# Substitutions in a minibinder against an Elsinoe AA1-like protein

The target is an AA1-like domain-containing protein from Elsinoe.

Target sequence: MSWLLAICSLLATIQSCTAESTSMTSNPPDTSPSPTATLSAFTISNLTSFRPRARLTTKLRSRISFTFSDPTVPNGVDVATCELAWSSSADQYAYHVPDYTRCSNPFFGFRISNKTYNGPGTFRLNLQHAYQVNKSDSEWTTFFANLTLGPRRMRCSSTSKGTTCRQKTARLTAPITSSAP

Starting binder, 92 residues: SDEDEKEVAKIRKKAAKVLENGSDEEVKEMMKEIRKALQKLMKKFQKAVEKNGDKDPGAGPSTKEEKELAAYRQLLFNVLDRLHELLAKRSQ

Computed backbone of the complex, before any changes:
Amino acid sequence: MSWLLAICSLLATIQSCTAESTSMTSNPPDTSPSPTATLSAFTISNLTSFRPRARLTTKLRSRISFTFSDPTVPNGVDVATCELAWSSSADQYAYHVPDYTRCSNPFFGFRISNKTYNGPGTFRLNLQHAYQVNKSDSEWTTFFANLTLGPRRMRCSSTSKGTTCRQKTARLTAPITSSAP
Amino acid sequence: SDEDEKEVAKIRKKAAKVLENGSDEEVKEMMKEIRKALQKLMKKFQKAVEKNGDKDPGAGPSTKEEKELAAYRQLLFNVLDRLHELLAKRSQ
């Protein structure tokens, strides 16, 4: 119906997200140096998540897919496509392992954070991307981020086969919170 | 291959001991060893893809060799992540 209406809704959602940013800045907590000094984030786009209806879990698998971009690398932007399909039968912890799934570029990895999966539109992603420092071929740094998904960021629709959720905005950002050698 | 399997198994066994009883320095050295092994596997994977001649850039591993190398790669990344989480936990 309203492809144009969907676009307008996404723009309004983006504005609402920026307006909600004001909740963090109306009265600055006076710790402004830390957040702005390390402004590095991953970008997630085209996030789609599917969970089949309970009666179809023996025939259809749950799925997640997205584009994972790291614009913080020295030479432009590193990008990978990430996807996973898993059985969601009686085990509601279908992705309940500590292991990261490798993306199309294996230096990108993701997982659904433990015990956070509450449907195809409500879960937390753990994200990692590693790249070599230009000094030697054995020096890597892995950067980590998290992204919490819920009704603010995901739009869901259901059919006879299951529920599909998609990110509302063109890009979601996941601030980098830690790194390891 | 049989050589790759043996090398990966040796690394897994060594890493298990380091995860159980390793100092921070031993953990960091194990991580370096695993990264070197990953680089070798990635080079072998690239050569296997080129030798196959069946180059769809977007396709995943298609031959038995490609699938085996990708599985070893995944396993070594898993071990690396465990070592990282151990160090992160100790720093708290």

All structures and changes in binding described here are computed, not measured.

## 1. L38I and G58N

In the binder's second helix, L38 rests against the target's W140. G58, in a loop, has no lasting contact.

The modelled interface improves, and this variant becomes the baseline. The binder shifts: I38 meets target F107, N58 grazes S104 and N105, and binder R35 and Q39 gain hydrogen bonds to T142 and W140. Branched isoleucine may seat the helix better, but either substitution could be responsible.

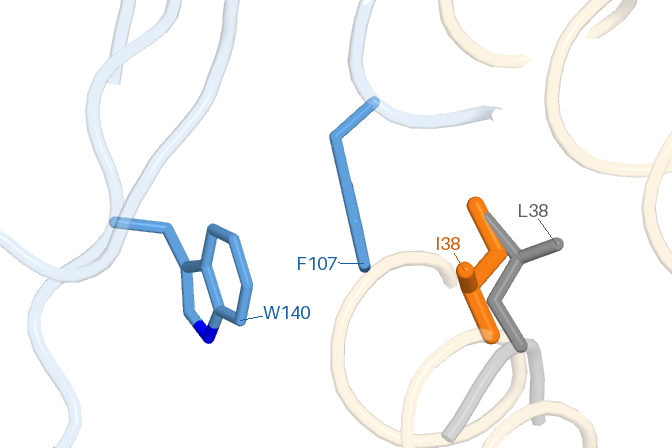
L38I beside target F107 and W140, with the old side chain gray, the new one orange and target residues blue. Each close-up shows one of several predicted models, with close polar atoms joined by dashes; the text follows the consensus of the predictions, so the two can differ.

## 2. M31I

M31, in helix 2, only brushes the target's A180 and P181.

Isoleucine is predicted to strengthen binding and is carried forward. It makes just a glancing contact with P181, so the contacts do not explain the gain.

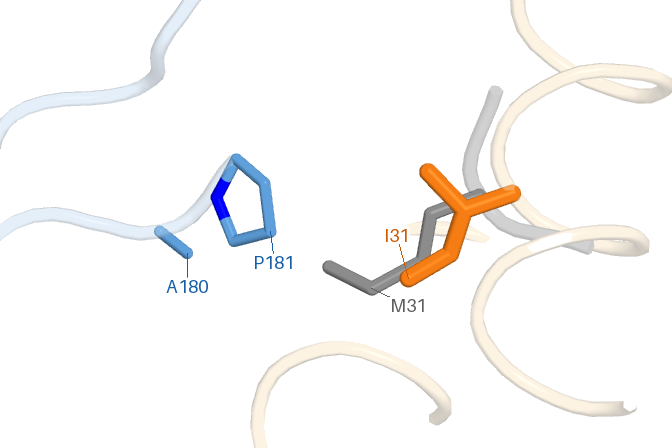
M31I near target A180 and P181.

## 3. N78R

On helix 3, N78 lies against the target's D99 and hydrogen-bonds to it.

Predicted binding is essentially unchanged, so the baseline stays. R78 still touches D99, but loses the hydrogen bond and forms no salt bridge. Placing opposite charges side by side does not guarantee that they pair.

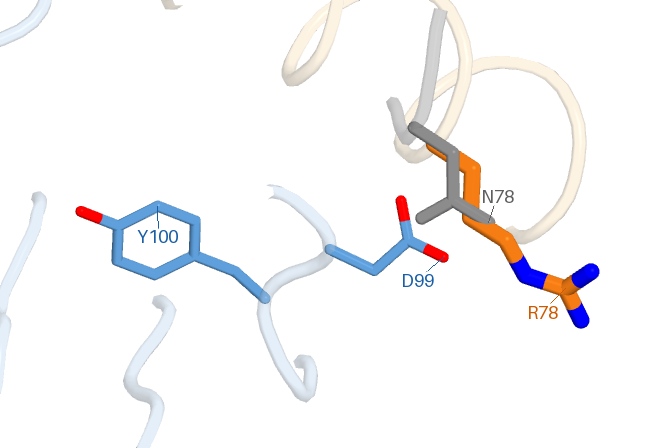
N78R with target D99 and Y100.

## 4. R35V and R82Q

R35, in helix 2, leans on target W140 and P181 and hydrogen-bonds to their backbones. R82, in helix 3, contacts P98, bonds to its backbone and forms a salt bridge with D99, though it also sits near the positive R111.

The pair is expected to reduce affinity sharply and is dropped. No reliable binding arrangement emerges. Valine lacks arginine's reach and glutamine its charge, so either helix may have lost an anchor.

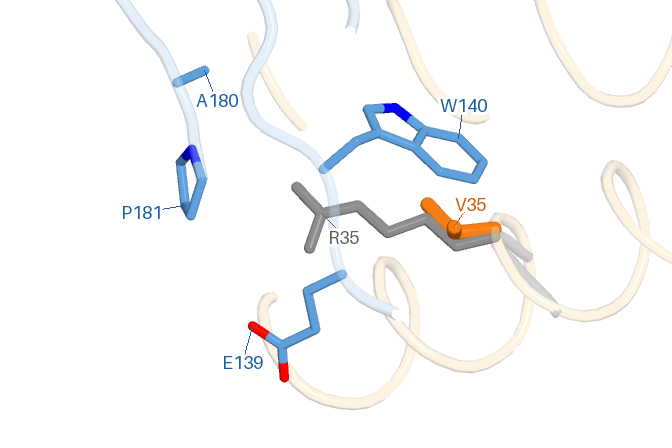
R35V, overlaid on the earlier pose, with target E139, W140, A180 and P181.

## 5. K32H and N78K

K32, in helix 2, has no consistent partner, while N78 hydrogen-bonds to target D99.

The modelled interface holds about level, and neither substitution is kept. In a shifted pose, H32 touches target S138 and K78 forms a salt bridge with D99, but binder Q74 loses its hydrogen bond to the Y100 backbone. Gains and losses may cancel.

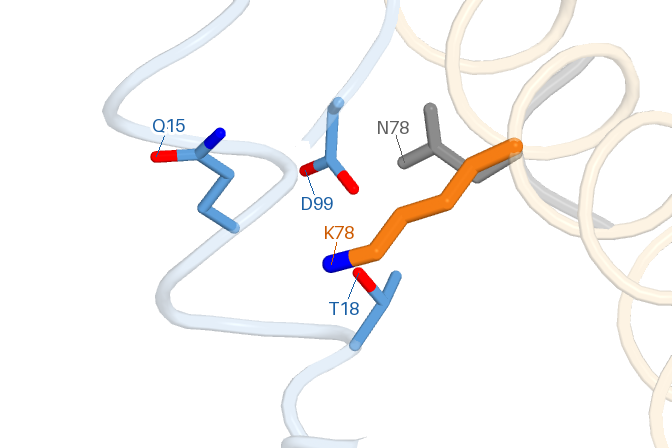
N78K with target Q15, T18 and D99.

## 6. R73P and F77L

Both positions are in helix 3. R73 contacts the target's P106, and F77 nestles against R102, P106 and F107.

This variant is predicted to bind far more weakly and is discarded. The model cannot place it with confidence. Proline lacks the backbone NH that a helix relies on, and leucine gives up a broad aromatic face. Either could account for the loss.

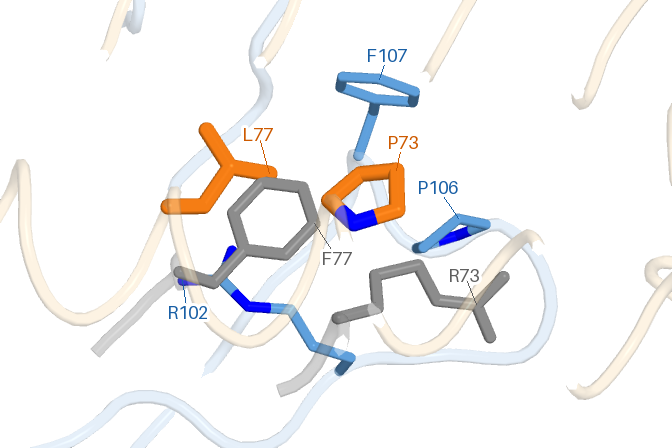
R73P and F77L with target R102, P106 and F107.

## 7. D81G

D81, in helix 3, touches target Y100, forms a salt bridge with R102 and hydrogen-bonds to Q128.

The modelled interface deteriorates severely, and aspartate stays. G81 makes no stable contact, the binder moves, and its E85 loses a salt bridge to target R111. The carboxylate probably fixes this helix in place, and flexible glycine may also loosen the helix itself.

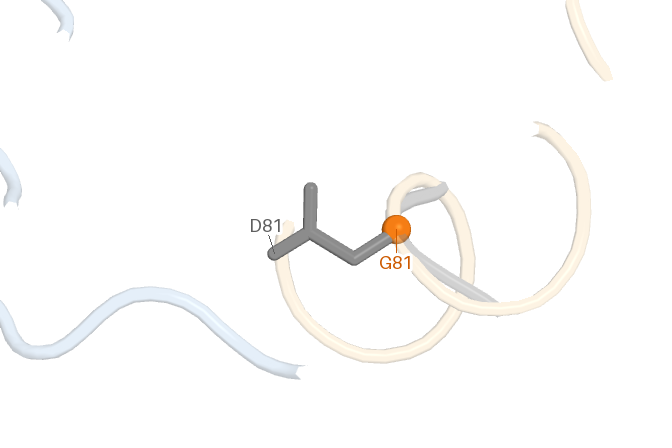
Close-up of D81G.

## 8. I38F and H84Q

In the baseline model, I38 sits against target W140, and H84, in helix 3, against A180.

Together these are predicted to weaken binding greatly, so both are left behind. Yet F38 meets F107, while Q84 contacts F144 and A180 and hydrogen-bonds to T142 and the P181 backbone. Binder Q39 does come away from W140, but the contacts hardly explain so large a loss.

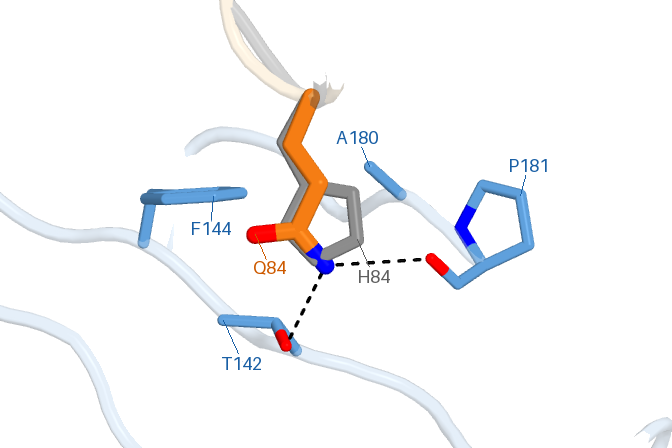
H84Q with target T142, F144, A180 and P181.

## 9. R73V

Helix 3's R73 rests on the target's P106.

Valine is expected to enhance affinity and joins the baseline. It keeps the P106 contact as the binder shifts. Binder F45 now reaches P106 too, and Q74 and the N58 backbone gain hydrogen bonds to the target's R102 backbone and T81, respectively. Some packing by binder Q39, F77 and D81 is lost. A compact nonpolar side chain plausibly suits the proline ring better than a long charged one.

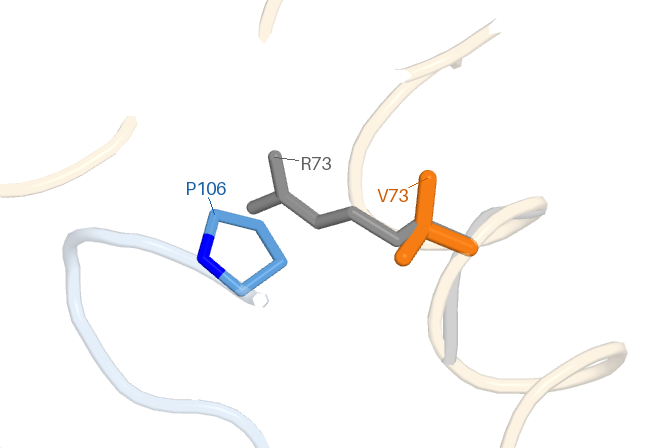
R73V beside target P106.

## 10. I38Y and A59L

I38 contacts target W140, while the binder's loop residue A59 skims T81 and S104.

The variant is predicted to bind much more weakly and is set aside. Y38 hydrogen-bonds to the P181 backbone, and L59 only grazes N105. With the pose displaced, binder M42 trades P106 for W140, and Q74 loses its bonds to the Y100 and R102 backbones. An aromatic ring may be too bulky at 38, though neither large residue tried there came alone.

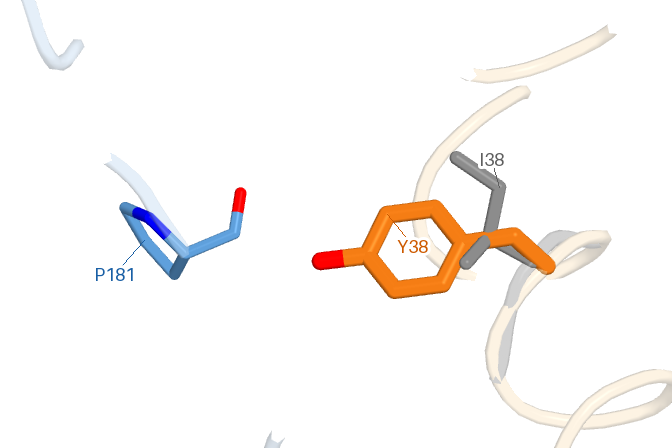
I38Y beside target P181.

## 11. F77T and H84F

On helix 3, F77 now lies among target R102, F107, A130 and W140, and H84 touches A180.

The modelled interface deteriorates badly, leaving the baseline as it was. The binder slides, bringing T77 to T101 and R102, and F84 to V97 and P98. Binder R35 and Q74 lose hydrogen bonds to the target backbone. Small, polar threonine probably cannot cover the nonpolar patch, although H84F may share the blame.

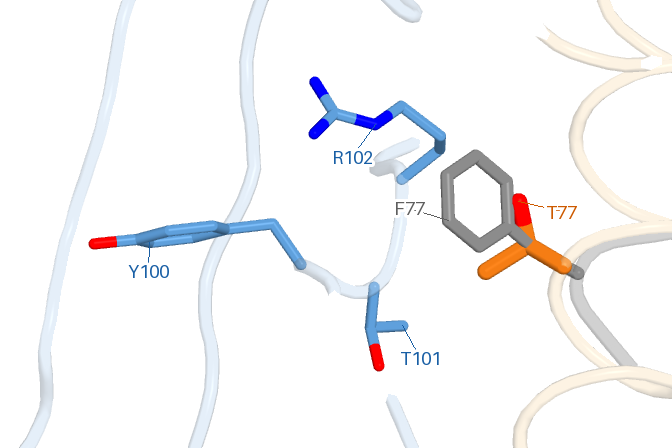
F77T with target Y100, T101 and R102.

## 12. I38D and E85R

I38 lies against target W140, and E85, in helix 3, forms a salt bridge with R111.

A steep drop in affinity is expected, and the pair is rejected. No dependable pose is found. Aspartate would bring a charge to an aromatic surface, while arginine would turn attraction to R111 into repulsion. Both are plausible causes.

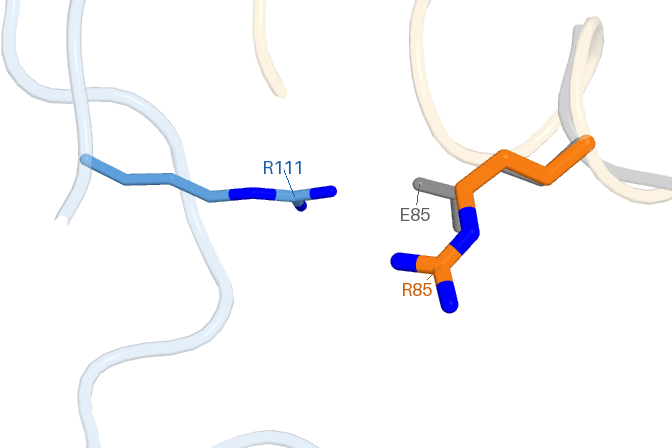
E85R, overlaid on the earlier pose, beside target R111.

## 13. R35F and Q39V

In helix 2, R35 contacts target W140 and P181 and hydrogen-bonds to the S138 and W140 backbones. Q39 only brushes F107, Q132, D137 and W140.

This variant is predicted to bind more tightly and becomes the baseline. F35 settles against F107, A130 and W140, and V39 also meets W140. As the pose adjusts, binder K28 reaches P181 and K32 forms a salt bridge with E139, while I38 leaves W140, F45 leaves P106 and N58 loses its hydrogen bond. Nonpolar packing seems to outweigh the lost bonds, though the two substitutions cannot be credited separately.

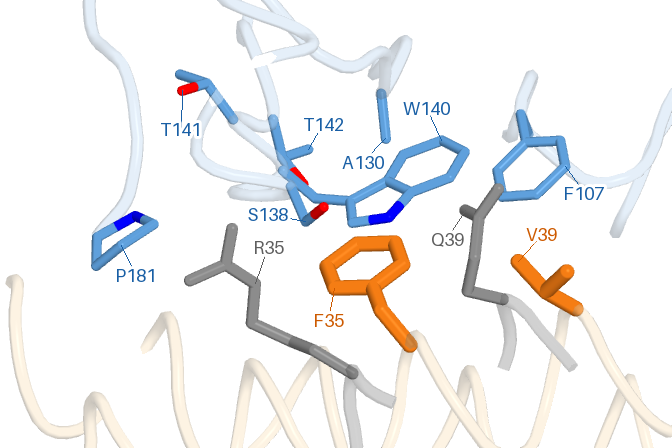
R35F and Q39V near target F107, A130, W140 and P181.

## 14. F77L

Helix 3's F77 now sits against target R102, P106 and F107.

Leucine is predicted to weaken binding drastically, so phenylalanine remains. The model finds no convincing placement, this time without an accompanying proline. Being hydrophobic is apparently not enough here: the site seems to need the ring's size and flat shape.

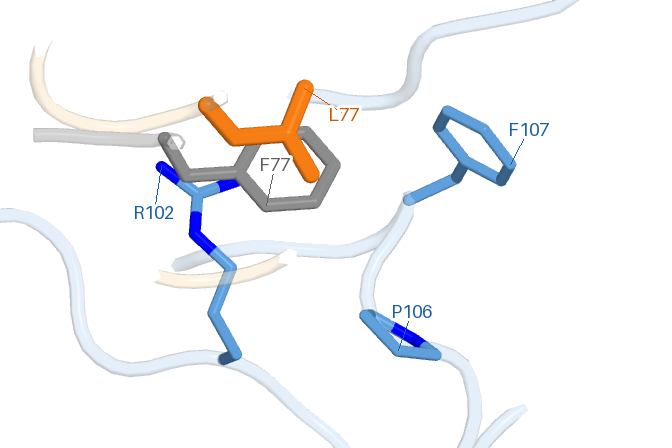
F77L with target R102, P106 and F107.

## 15. F35W

F35, in helix 2, contacts target F107, A130 and W140.

Expected affinity stays about the same, and F35 is retained. The binder adopts a different pose, with W35 against A130, W140 and P181. The larger ring may simply exchange one nonpolar contact, F107, for another.

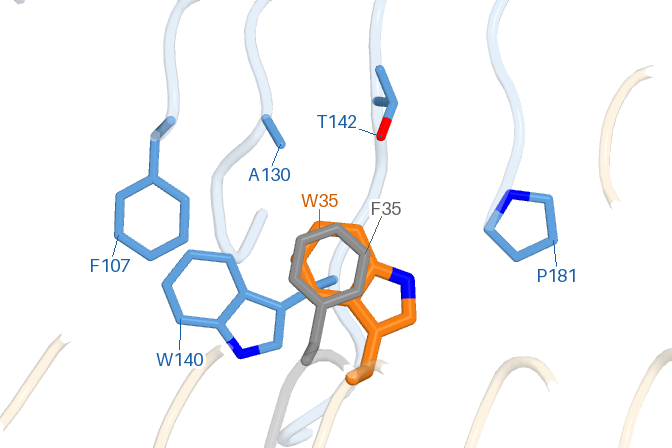
F35W with target F107, A130, W140 and P181.

## 16. F35H

The starting point is again F35, against target F107, A130 and W140.

Histidine is expected to reduce affinity substantially and is not adopted. H35 leaves that patch to touch P181 and hydrogen-bond to its backbone. In the shifted pose, binder K28, K32 and F77 lose packing against P181, E139 and P106, respectively, and new contacts from F45, F77 and H84 do not compensate. Histidine's smaller, polar ring probably offers neither the nonpolar surface of phenylalanine and tryptophan nor the reach of arginine.

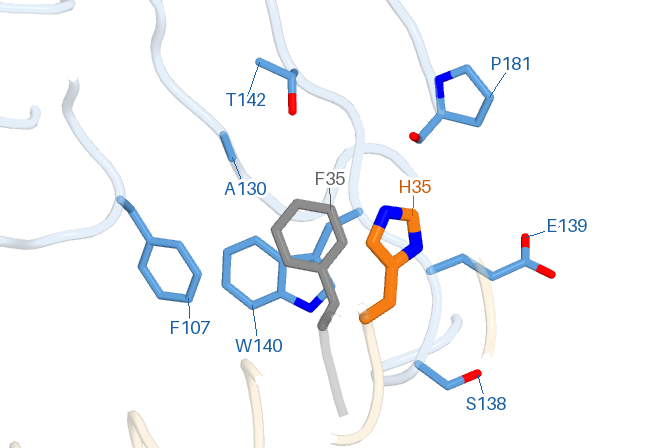
F35H with target F107, A130, W140 and P181.

## What this target wants

The best design is variant 13, carrying M31I, R35F, L38I, Q39V, G58N and R73V. It is predicted to bind far more tightly than the start, with a confidently modelled interface.

Final sequence: SDEDEKEVAKIRKKAAKVLENGSDEEVKEMIKEIFKAIVKLMKKFQKAVEKNGDKDPNAGPSTKEEKELAAYVQLLFNVLDRLHELLAKRSQ

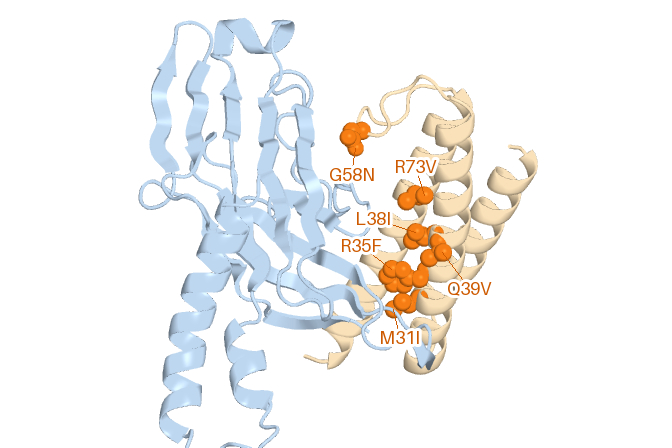
The final complex, with the target pale blue, the binder pale orange and side chains that differ from the start as orange spheres.

The predictions favor nonpolar coverage of target P106, F107, A130 and W140. That means phenylalanine at binder position 77, phenylalanine or tryptophan at 35, and aliphatic neighbors such as I38, V39, M42 and V73. At the edge, isoleucine is preferred to methionine at 31.

Along helix 3, they favor keeping the polar partners, above all D81 for target R102 and Q128. Binder Q74 bonds to the Y100 backbone, R82 pairs with D99 and E85 with R111, while H84 covers T142, F144 and A180. Position 78 tolerates a positive charge without predicted benefit.

The clearest things to avoid are leucine at 77, glycine at 81 and histidine at 35. Aromatic or acidic residues at 38, valine at 35, proline at 73, threonine at 77, leucine at 59 and the replacements tried at 82, 84 and 85 also look risky, though each was tested only alongside another substitution.